A phenylalanine on a strand of uridine kinase from Bradyrhizobium is the most distinctive residue of this site, which also takes in a helix and loops bearing two aspartates. The binder is a 68-residue miniprotein that meets the site mainly with its first helix.

Target sequence, possibly a single domain: MHGAWKVATAEHEELLTALQSALGPSYVPLLIGIDGAGGVGKTHLSNWLGWQLGLPVIHLDLFTIRSDVPAPIARRDADLDRCIKARGKAPLIVEGVLLLDALAEVDRNPDFLAFLDEPSVKRVRPPDSDLIDTREHSLANQVRAYCSRRSPADQADFRLKGYREDEHGLKV

Starting binder: MSEAEKRQREEVAIMLRVQLRRLAKAGNDKKLQREILDHISDSFRENGLDDSELFKKARKYVLSVMNQ

Predicted starting complex, target first:
Amino acid sequence: MHGAWKVATAEHEELLTALQSALGPSYVPLLIGIDGAGGVGKTHLSNWLGWQLGLPVIHLDLFTIRSDVPAPIARRDADLDRCIKARGKAPLIVEGVLLLDALAEVDRNPDFLAFLDEPSVKRVRPPDSDLIDTREHSLANQVRAYCSRRSPADQADFRLKGYREDEHGLKV
Amino acid sequence: MSEAEKRQREEVAIMLRVQLRRLAKAGNDKKLQREILDHISDSFRENGLDDSELFKKARKYVLSVMNQ
């Protein structure tokens, strides 16, 4: 188990190289966004990129206002804004669900956007159970609505496959 | 064209798109506009693409913005 966390896929290495090119040797102050659905590996990828590039990572989950019931995601936008401003004119990675909405609330958009697509292989589930009517505010429905409205995958400068540790391993 | 050359062209194209978005936000900040032009120029030269039509168009566009 130990080594799997440290092995990058070919797509991870390609994204790293694209970021290095966009940053250049002077490390121009890009706001780098890592977007995708929940559970597709955004946090792992973002931490790895931060390690490789020497950059801090803001995880949007740190700012989420917790709710015990399904509700639209709410965030402490003023705190997020202050953290981004405190970075100044230096590059920064921000990752999380509904990324473009979160940044728009603080009057920003990424200079470089990467999008992690859903993994191609999924666990088999019973179809059509009782998942429908009260799930308007589920994360999956919120992500689906967000993707329809913002088309983050189509806006992305780089798209790559998401992953889940238990599906496979990270090497592929 | 080789797979390595395809990746190189893709990386340069991504870099250019990113820098042009920065240029669009720069307003009349002439120092920033110059830094963006230099970044684009250095990247195309390092990749051996400074004779390409893409670079010629990109450079002309950036200079036109700078000269407004």

All structures and binding changes here come from computer prediction, and none is measured in the lab. Each round alters the incumbent, the best design so far, and is judged against it. Substitutions always refer to the binder.

## Round 1: I14L

The binder's Ile14, on its first helix, rests against the target's Phe112. Would you expect I14L to loosen the hold? Yes, the predicted hold is far looser, so the start remains the incumbent. Leucine still meets Phe112 and also reaches the target's Asp157. The two side chains are equally large and greasy, so shape probably matters here.

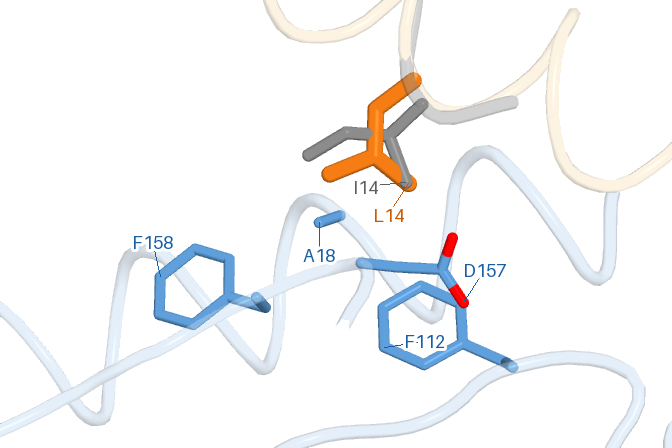
I14L beside target Ala18, Phe112, Asp157 and Phe158, with the old side chain gray, the new one orange and target residues blue. Here and below, any dashes link polar atoms that lie close in one sampled model; the description keeps to bonds found in a majority of the models.

## Round 2: R21M

On the same helix, the binder's Arg21 forms a salt bridge with the target's Asp157 and a hydrogen bond to its Asp111 backbone. Does R21M make a weaker binder? Yes, a much weaker one is predicted, and the substitution is dropped. Methionine finds no lasting partner, presumably because it has the length but neither the charge nor the hydrogen bond donors.

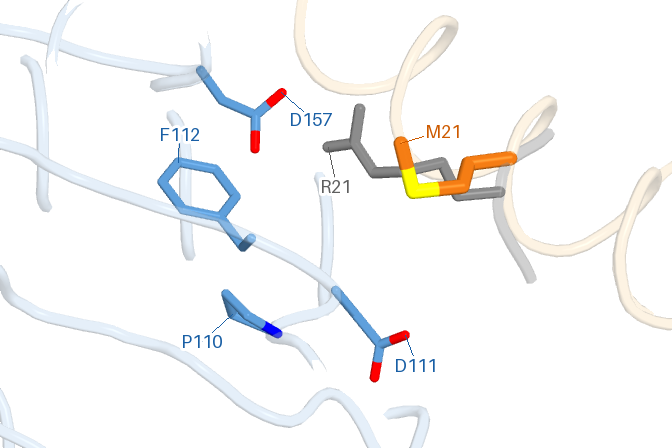
R21M with target Pro110, Asp111, Phe112 and Asp157.

## Round 3: I14V and R22F

The binder's Ile14 touches the target's Phe112, while its first-helix Arg22 lies across the target's Val28 and Leu30. Do I14V and R22F make it stickier? No, it is modelled as far less sticky, and both are discarded. Valine keeps the Phe112 contact, and phenylalanine adds the target's Pro29 and Asp111 to the old partners. These contacts do not explain the loss, and either substitution could be responsible.

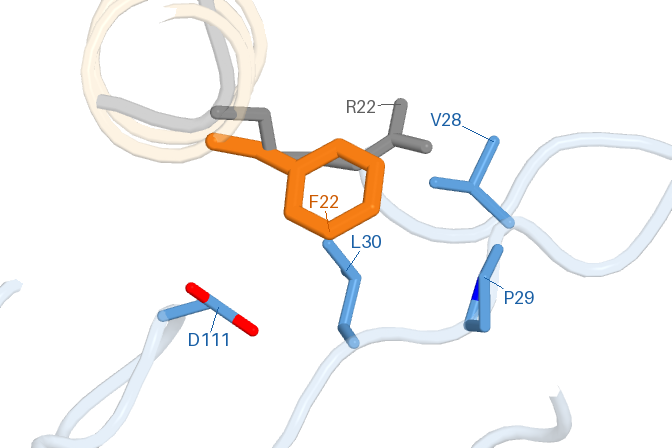
R22F with target Val28, Pro29, Leu30 and Asp111.

## Round 4: I14Y

Would you expect I14Y, which replaces the isoleucine lying against the target's Phe112, to loosen the hold? Yes, the computed hold loosens greatly, and Ile14 stays. The model cannot place this binder with confidence, so there are no new contacts to read. A bulky ring may simply not fit where isoleucine does.

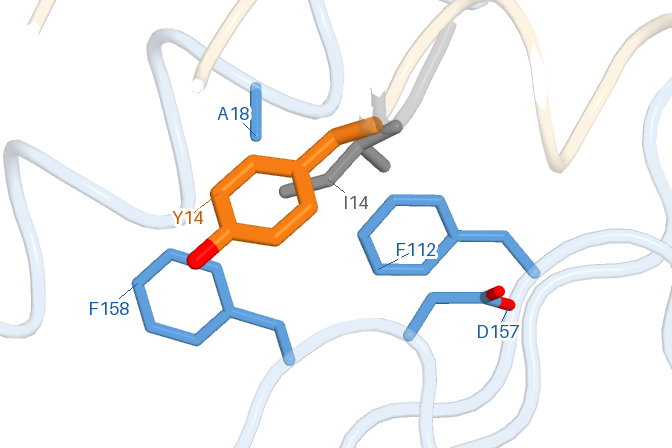
I14Y with target Ala18, Phe112, Asp157 and Phe158.

## Round 5: E11H and I14S

The binder's Glu11, a helical turn before Ile14, leans on the target's Thr17, while Ile14 meets the target's Phe112. Might E11H with I14S weaken binding? Yes, predicted binding is far weaker, and neither is kept. No reliable arrangement of the complex emerges. Small, polar serine would offer Phe112 little greasy surface, though histidine may share the blame.

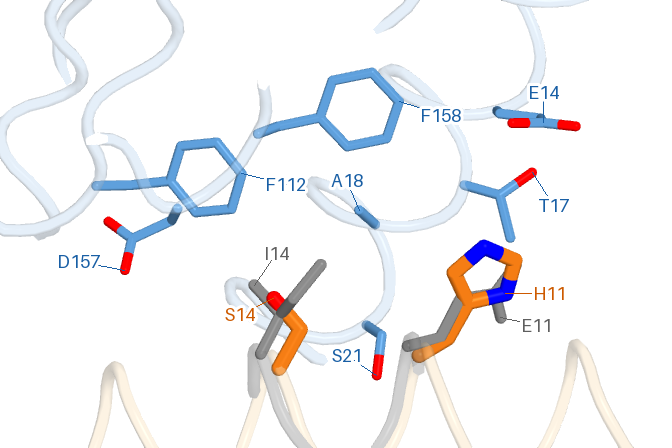
E11H and I14S with target Glu14, Thr17, Ala18, Ser21, Phe112, Asp157 and Phe158.

## Round 6: E11Y

Does E11Y alone, replacing the glutamate against the target's Thr17, make the binder stickier? No, it is predicted to be about equally sticky, so the incumbent stands. Tyrosine covers the target's Thr17 and Ala18, while other contacts come and go across the interface. This position seems to have room for a ring and no need for a negative charge.

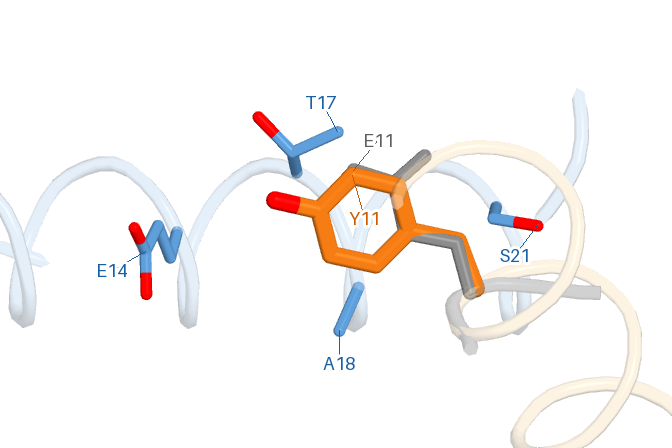
E11Y with target Glu14, Thr17, Ala18 and Ser21.

## Round 7: E10K and R21K

The binder's Glu10, on the first helix, has no regular partner, while its Arg21 holds the target's Asp157 and Asp111 backbone. Would you expect E10K with R21K to loosen the hold? No, the predicted hold tightens, and this design becomes the incumbent.

Lys21 keeps both of arginine's interactions, and Lys10 just grazes the target's Glu14 and Phe158. The binder's Arg17 and Lys25 gain hydrogen bonds to the target backbone at Gln155 and Asn109, respectively. Reversing a negative charge near the target's Glu14 may help, but the pair shares the credit.

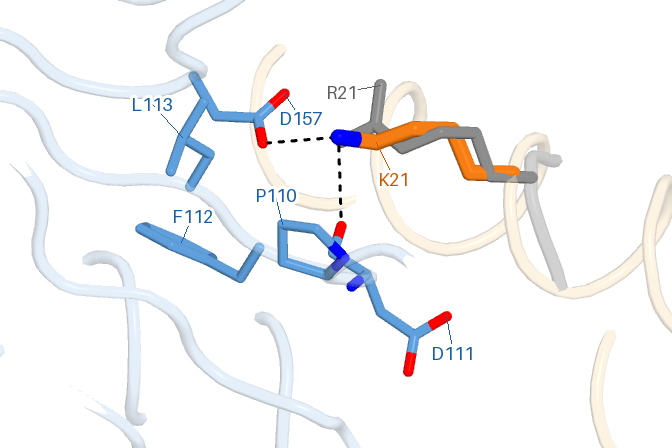
R21K with target Pro110, Asp111, Phe112, Leu113 and Asp157.

## Round 8: E11K

In the new incumbent, Glu11 touches the target's Thr17 and Ser21. Does E11K make a weaker binder? Not weaker, just about equivalent in the model, and Glu11 is retained. Lysine touches the same two residues, although the binder's Lys25 loses its bond to the target's Asn109 backbone. Position 11 apparently accepts either charge.

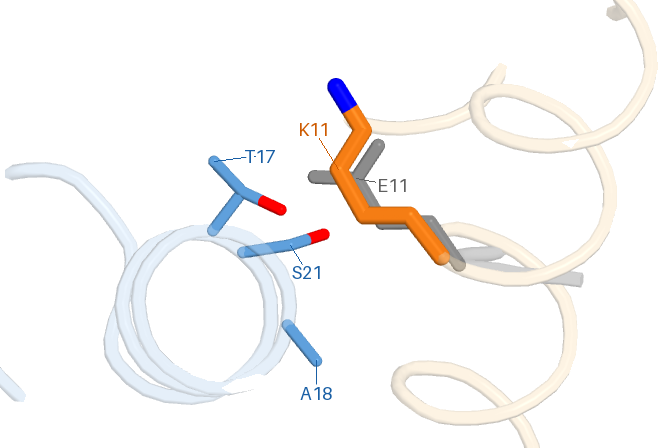
E11K with target Thr17, Ala18 and Ser21.

## Round 9: R22Q

The binder's Arg22 spans the target's Val28 and Leu30. Does R22Q make the binder stickier? No, it is computed to be less sticky, so arginine stays. Glutamine keeps Leu30 and hydrogen bonds to the target's Asp111, but leaves Val28. The binder's Lys25 and His39 also lose hydrogen bonds, to the target's Asn109 and Ala22 respectively. Arginine's reach or its charge may suit this patch beside an aspartate.

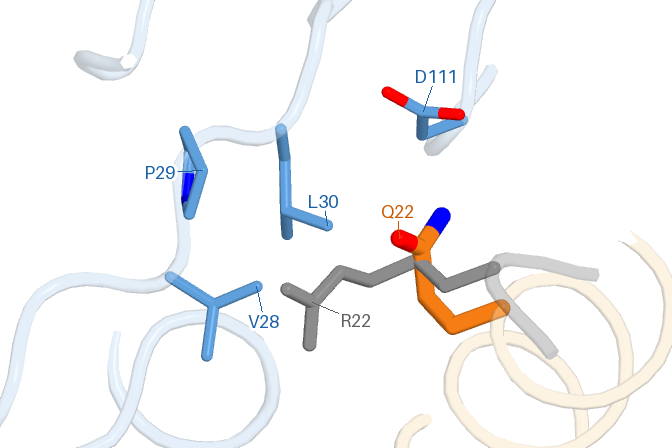
R22Q with target Val28, Pro29, Leu30 and Asp111.

## Round 10: E11Q and I14Y

The binder's Glu11 meets the target's Thr17 and Ser21, and its Ile14 meets the target's Phe112. Would you expect E11Q with I14Y to loosen the hold? Yes, the modelled hold is much looser, and the pair is rejected. Glutamine preserves the old contacts. Tyrosine leaves Phe112 for the target's Ala18 and Phe158 and hydrogen bonds to the target's Glu14. It is the likelier culprit, given its result alone in round 4.

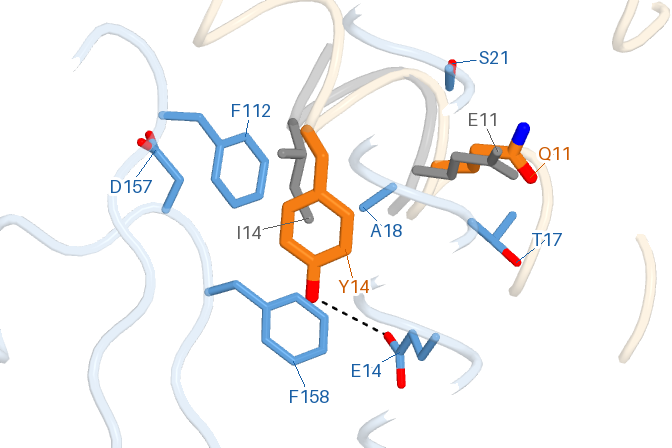
I14Y and E11Q with target Glu14, Thr17, Ala18, Ser21, Phe112, Asp157 and Phe158.

## Round 11: R17L

The binder's Arg17, on the first helix, pairs with the target's Asp157 and hydrogen bonds to its Gln155 backbone. Might R17L weaken binding? Yes, binding is predicted to weaken, and Arg17 remains. Leucine makes no consistent contact. As at position 21, the acidic loop seems to favor a long, positive side chain.

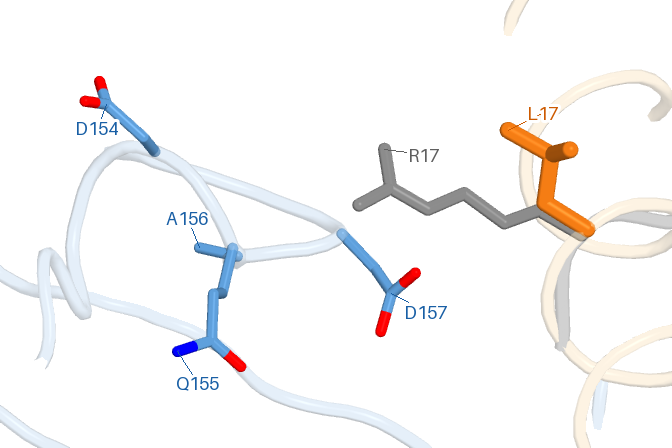
R17L with target Asp154, Gln155, Ala156 and Asp157.

## Round 12: S43A

On the binder's second helix, Ser43 only brushes the target's Ser21. Does S43A make the binder stickier? No, predicted stickiness is about the same, and the incumbent is unchanged. Alanine has no persistent contact, which suggests that the serine hydroxyl contributes little.

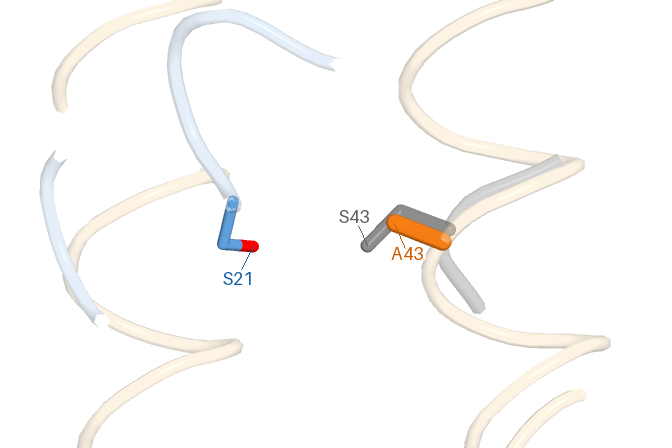
S43A with target Ser21.

## Round 13: H39F

Also on the second helix, the binder's His39 hydrogen bonds to the target backbone at Ser21 and Ala22. Would you expect H39F to loosen the hold? No, the computed hold tightens, and Phe39 joins the incumbent. The ring lies against the target's Ala22, Leu23, Gly24 and Val28, and the binder's Glu11 gains a hydrogen bond to the target's Thr17. Covering this largely nonpolar patch, where a helix runs into a loop, seems worth more than histidine's hydrogen bonds.

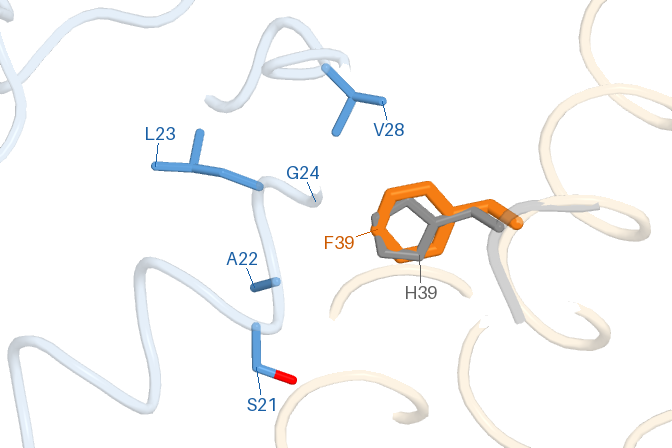
H39F with target Ser21, Ala22, Leu23, Gly24 and Val28.

## Round 14: K21R and E46A

The binder's Lys21 engages the target's Asp157 and Asp111 backbone, while its second-helix Glu46 has no stable partner. Do K21R and E46A make a weaker binder? Not weaker, just roughly equivalent by prediction, so neither is adopted. Arginine keeps both interactions and also presses against Asp111, while alanine makes no lasting contact. Either positive residue appears to serve at position 21. That hints that Lys10 matters in round 7, though it is never tested alone.

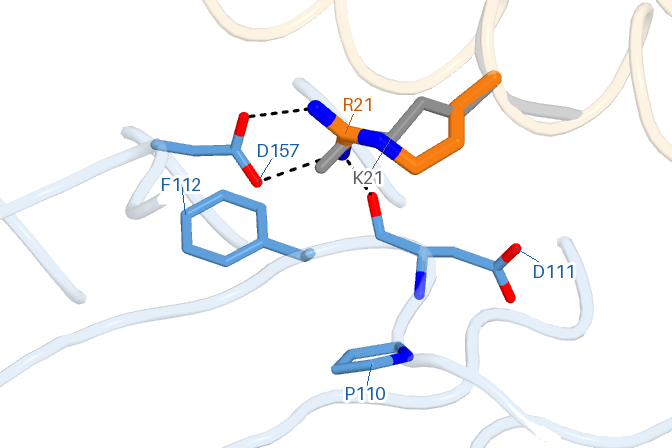
K21R with target Pro110, Asp111, Phe112 and Asp157.

## Round 15: I14M and M15F

The binder's Ile14 sits against the target's Phe112, and the neighboring Met15 against the target's Ser21 and Ala22. Do I14M and M15F make it stickier? No, it is predicted to be much less sticky, and both are set aside. Met14 spreads over the target's Ala18, Phe112, Asp157 and Phe158, and Phe15 keeps the old partners. However, the binder's Glu11 leaves the target's Thr17, and its Val18 leaves the target's Ala22. Either substitution, or both, may shift the helix out of place.

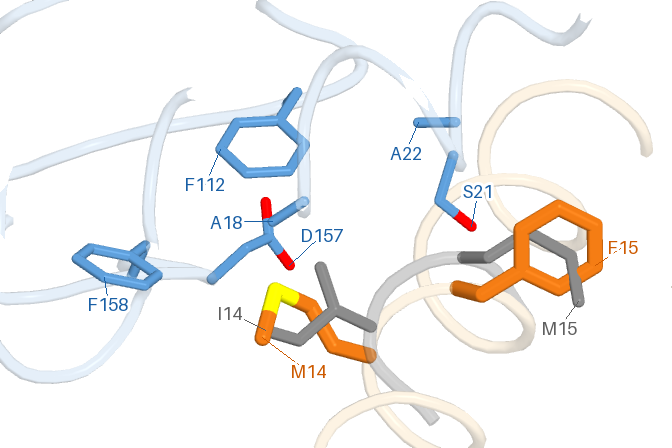
I14M and M15F with target Ala18, Ser21, Ala22, Phe112, Asp157 and Phe158.

## Round 16: M15E

Would you expect M15E, replacing the methionine on the target's Ser21 and Ala22, to loosen the hold? Yes, the predicted hold loosens sharply, and Met15 stays. Glutamate touches only Ser21. The binder's Val18 again loses the target's Ala22, and its Glu11 loses the hydrogen bond to Thr17. A carboxylate is probably a poor cover for alanine's methyl group.

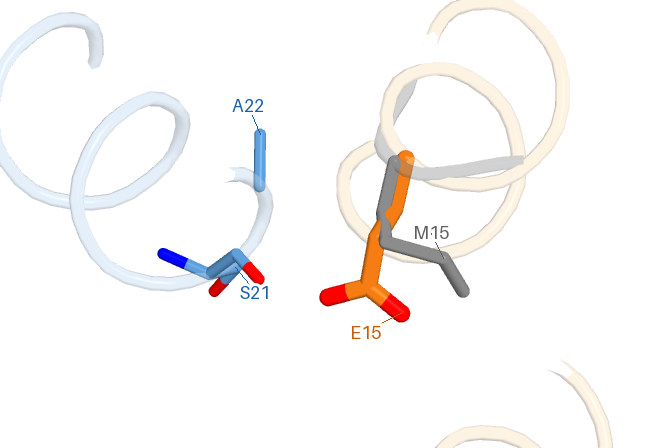
M15E with target Ser21 and Ala22.

## Round 17: V18F and K25R

On the first helix, the binder's Val18 nestles among the target's Ala22, Leu30, Asp111 and Phe112. Its Lys25 hydrogen bonds to the target's Asn109 and forms a salt bridge with Asp111. Might V18F with K25R weaken binding? Yes, modelled binding is far weaker, and the incumbent stands. The model settles on no trustworthy placement. Crowding a ring into valine's space is a plausible cause, but the arginine cannot be cleared.

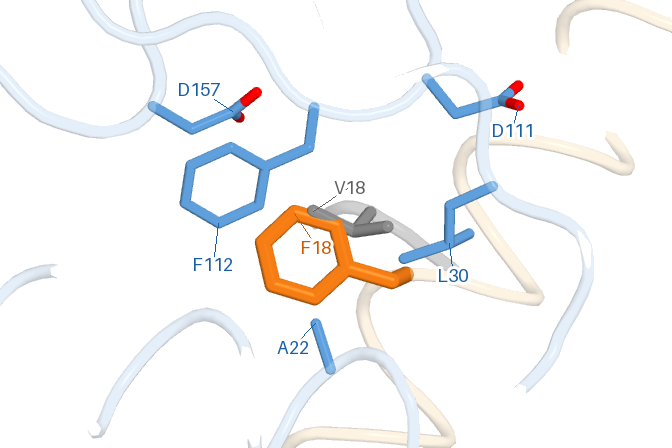
V18F with target Ala22, Leu30, Asp111, Phe112 and Asp157.

## What this target wants

The best design comes from round 13 and carries E10K, R21K and H39F. It is predicted to bind far better than the start, with a confidently modelled interface.

Final binder: MSEAEKRQRKEVAIMLRVQLKRLAKAGNDKKLQREILDFISDSFRENGLDDSELFKKARKYVLSVMNQ

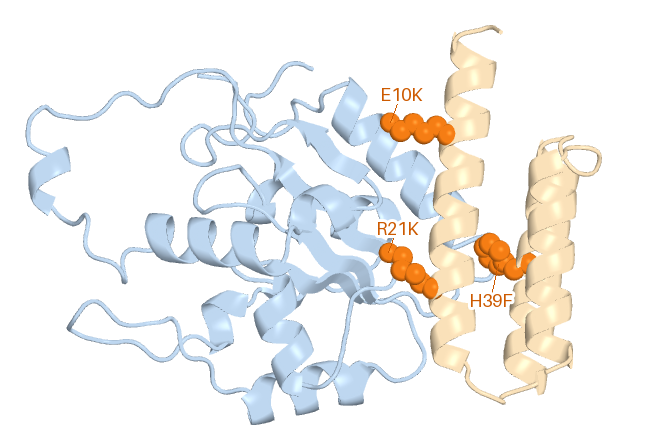
The final complex, with the target pale blue, the binder pale orange and side chains that differ from the start as orange spheres.

The predictions favor a closely fitted nonpolar center. The binder's Ile14 meets the target's Phe112, its Met15 covers Ser21 and Ala22, and its Val18 sits among Ala22, Leu30 and Phe112. Every design that alters one of these three binder residues fares far worse, although Val18 changes only as part of a pair. Beside them, phenylalanine at binder position 39 is favored over histidine, and arginine at 22 over glutamine.

Along the target's acidic loops, the predictions favor positive side chains: arginine at binder position 17 and lysine or arginine at 21, both facing Asp157. The binder's Lys25 pairs with the target's Asp111, and its Lys10 may help, but neither is tested separately. Binder position 11 accepts glutamate, tyrosine or lysine, and alanine appears tolerated at 43 and 46.

The predictions argue against reshaping or enlarging the central side chains, putting an acid at binder position 15, or trading the charges at 17 and 21 for greasy residues. They also show that touching more of the target need not improve the computed hold.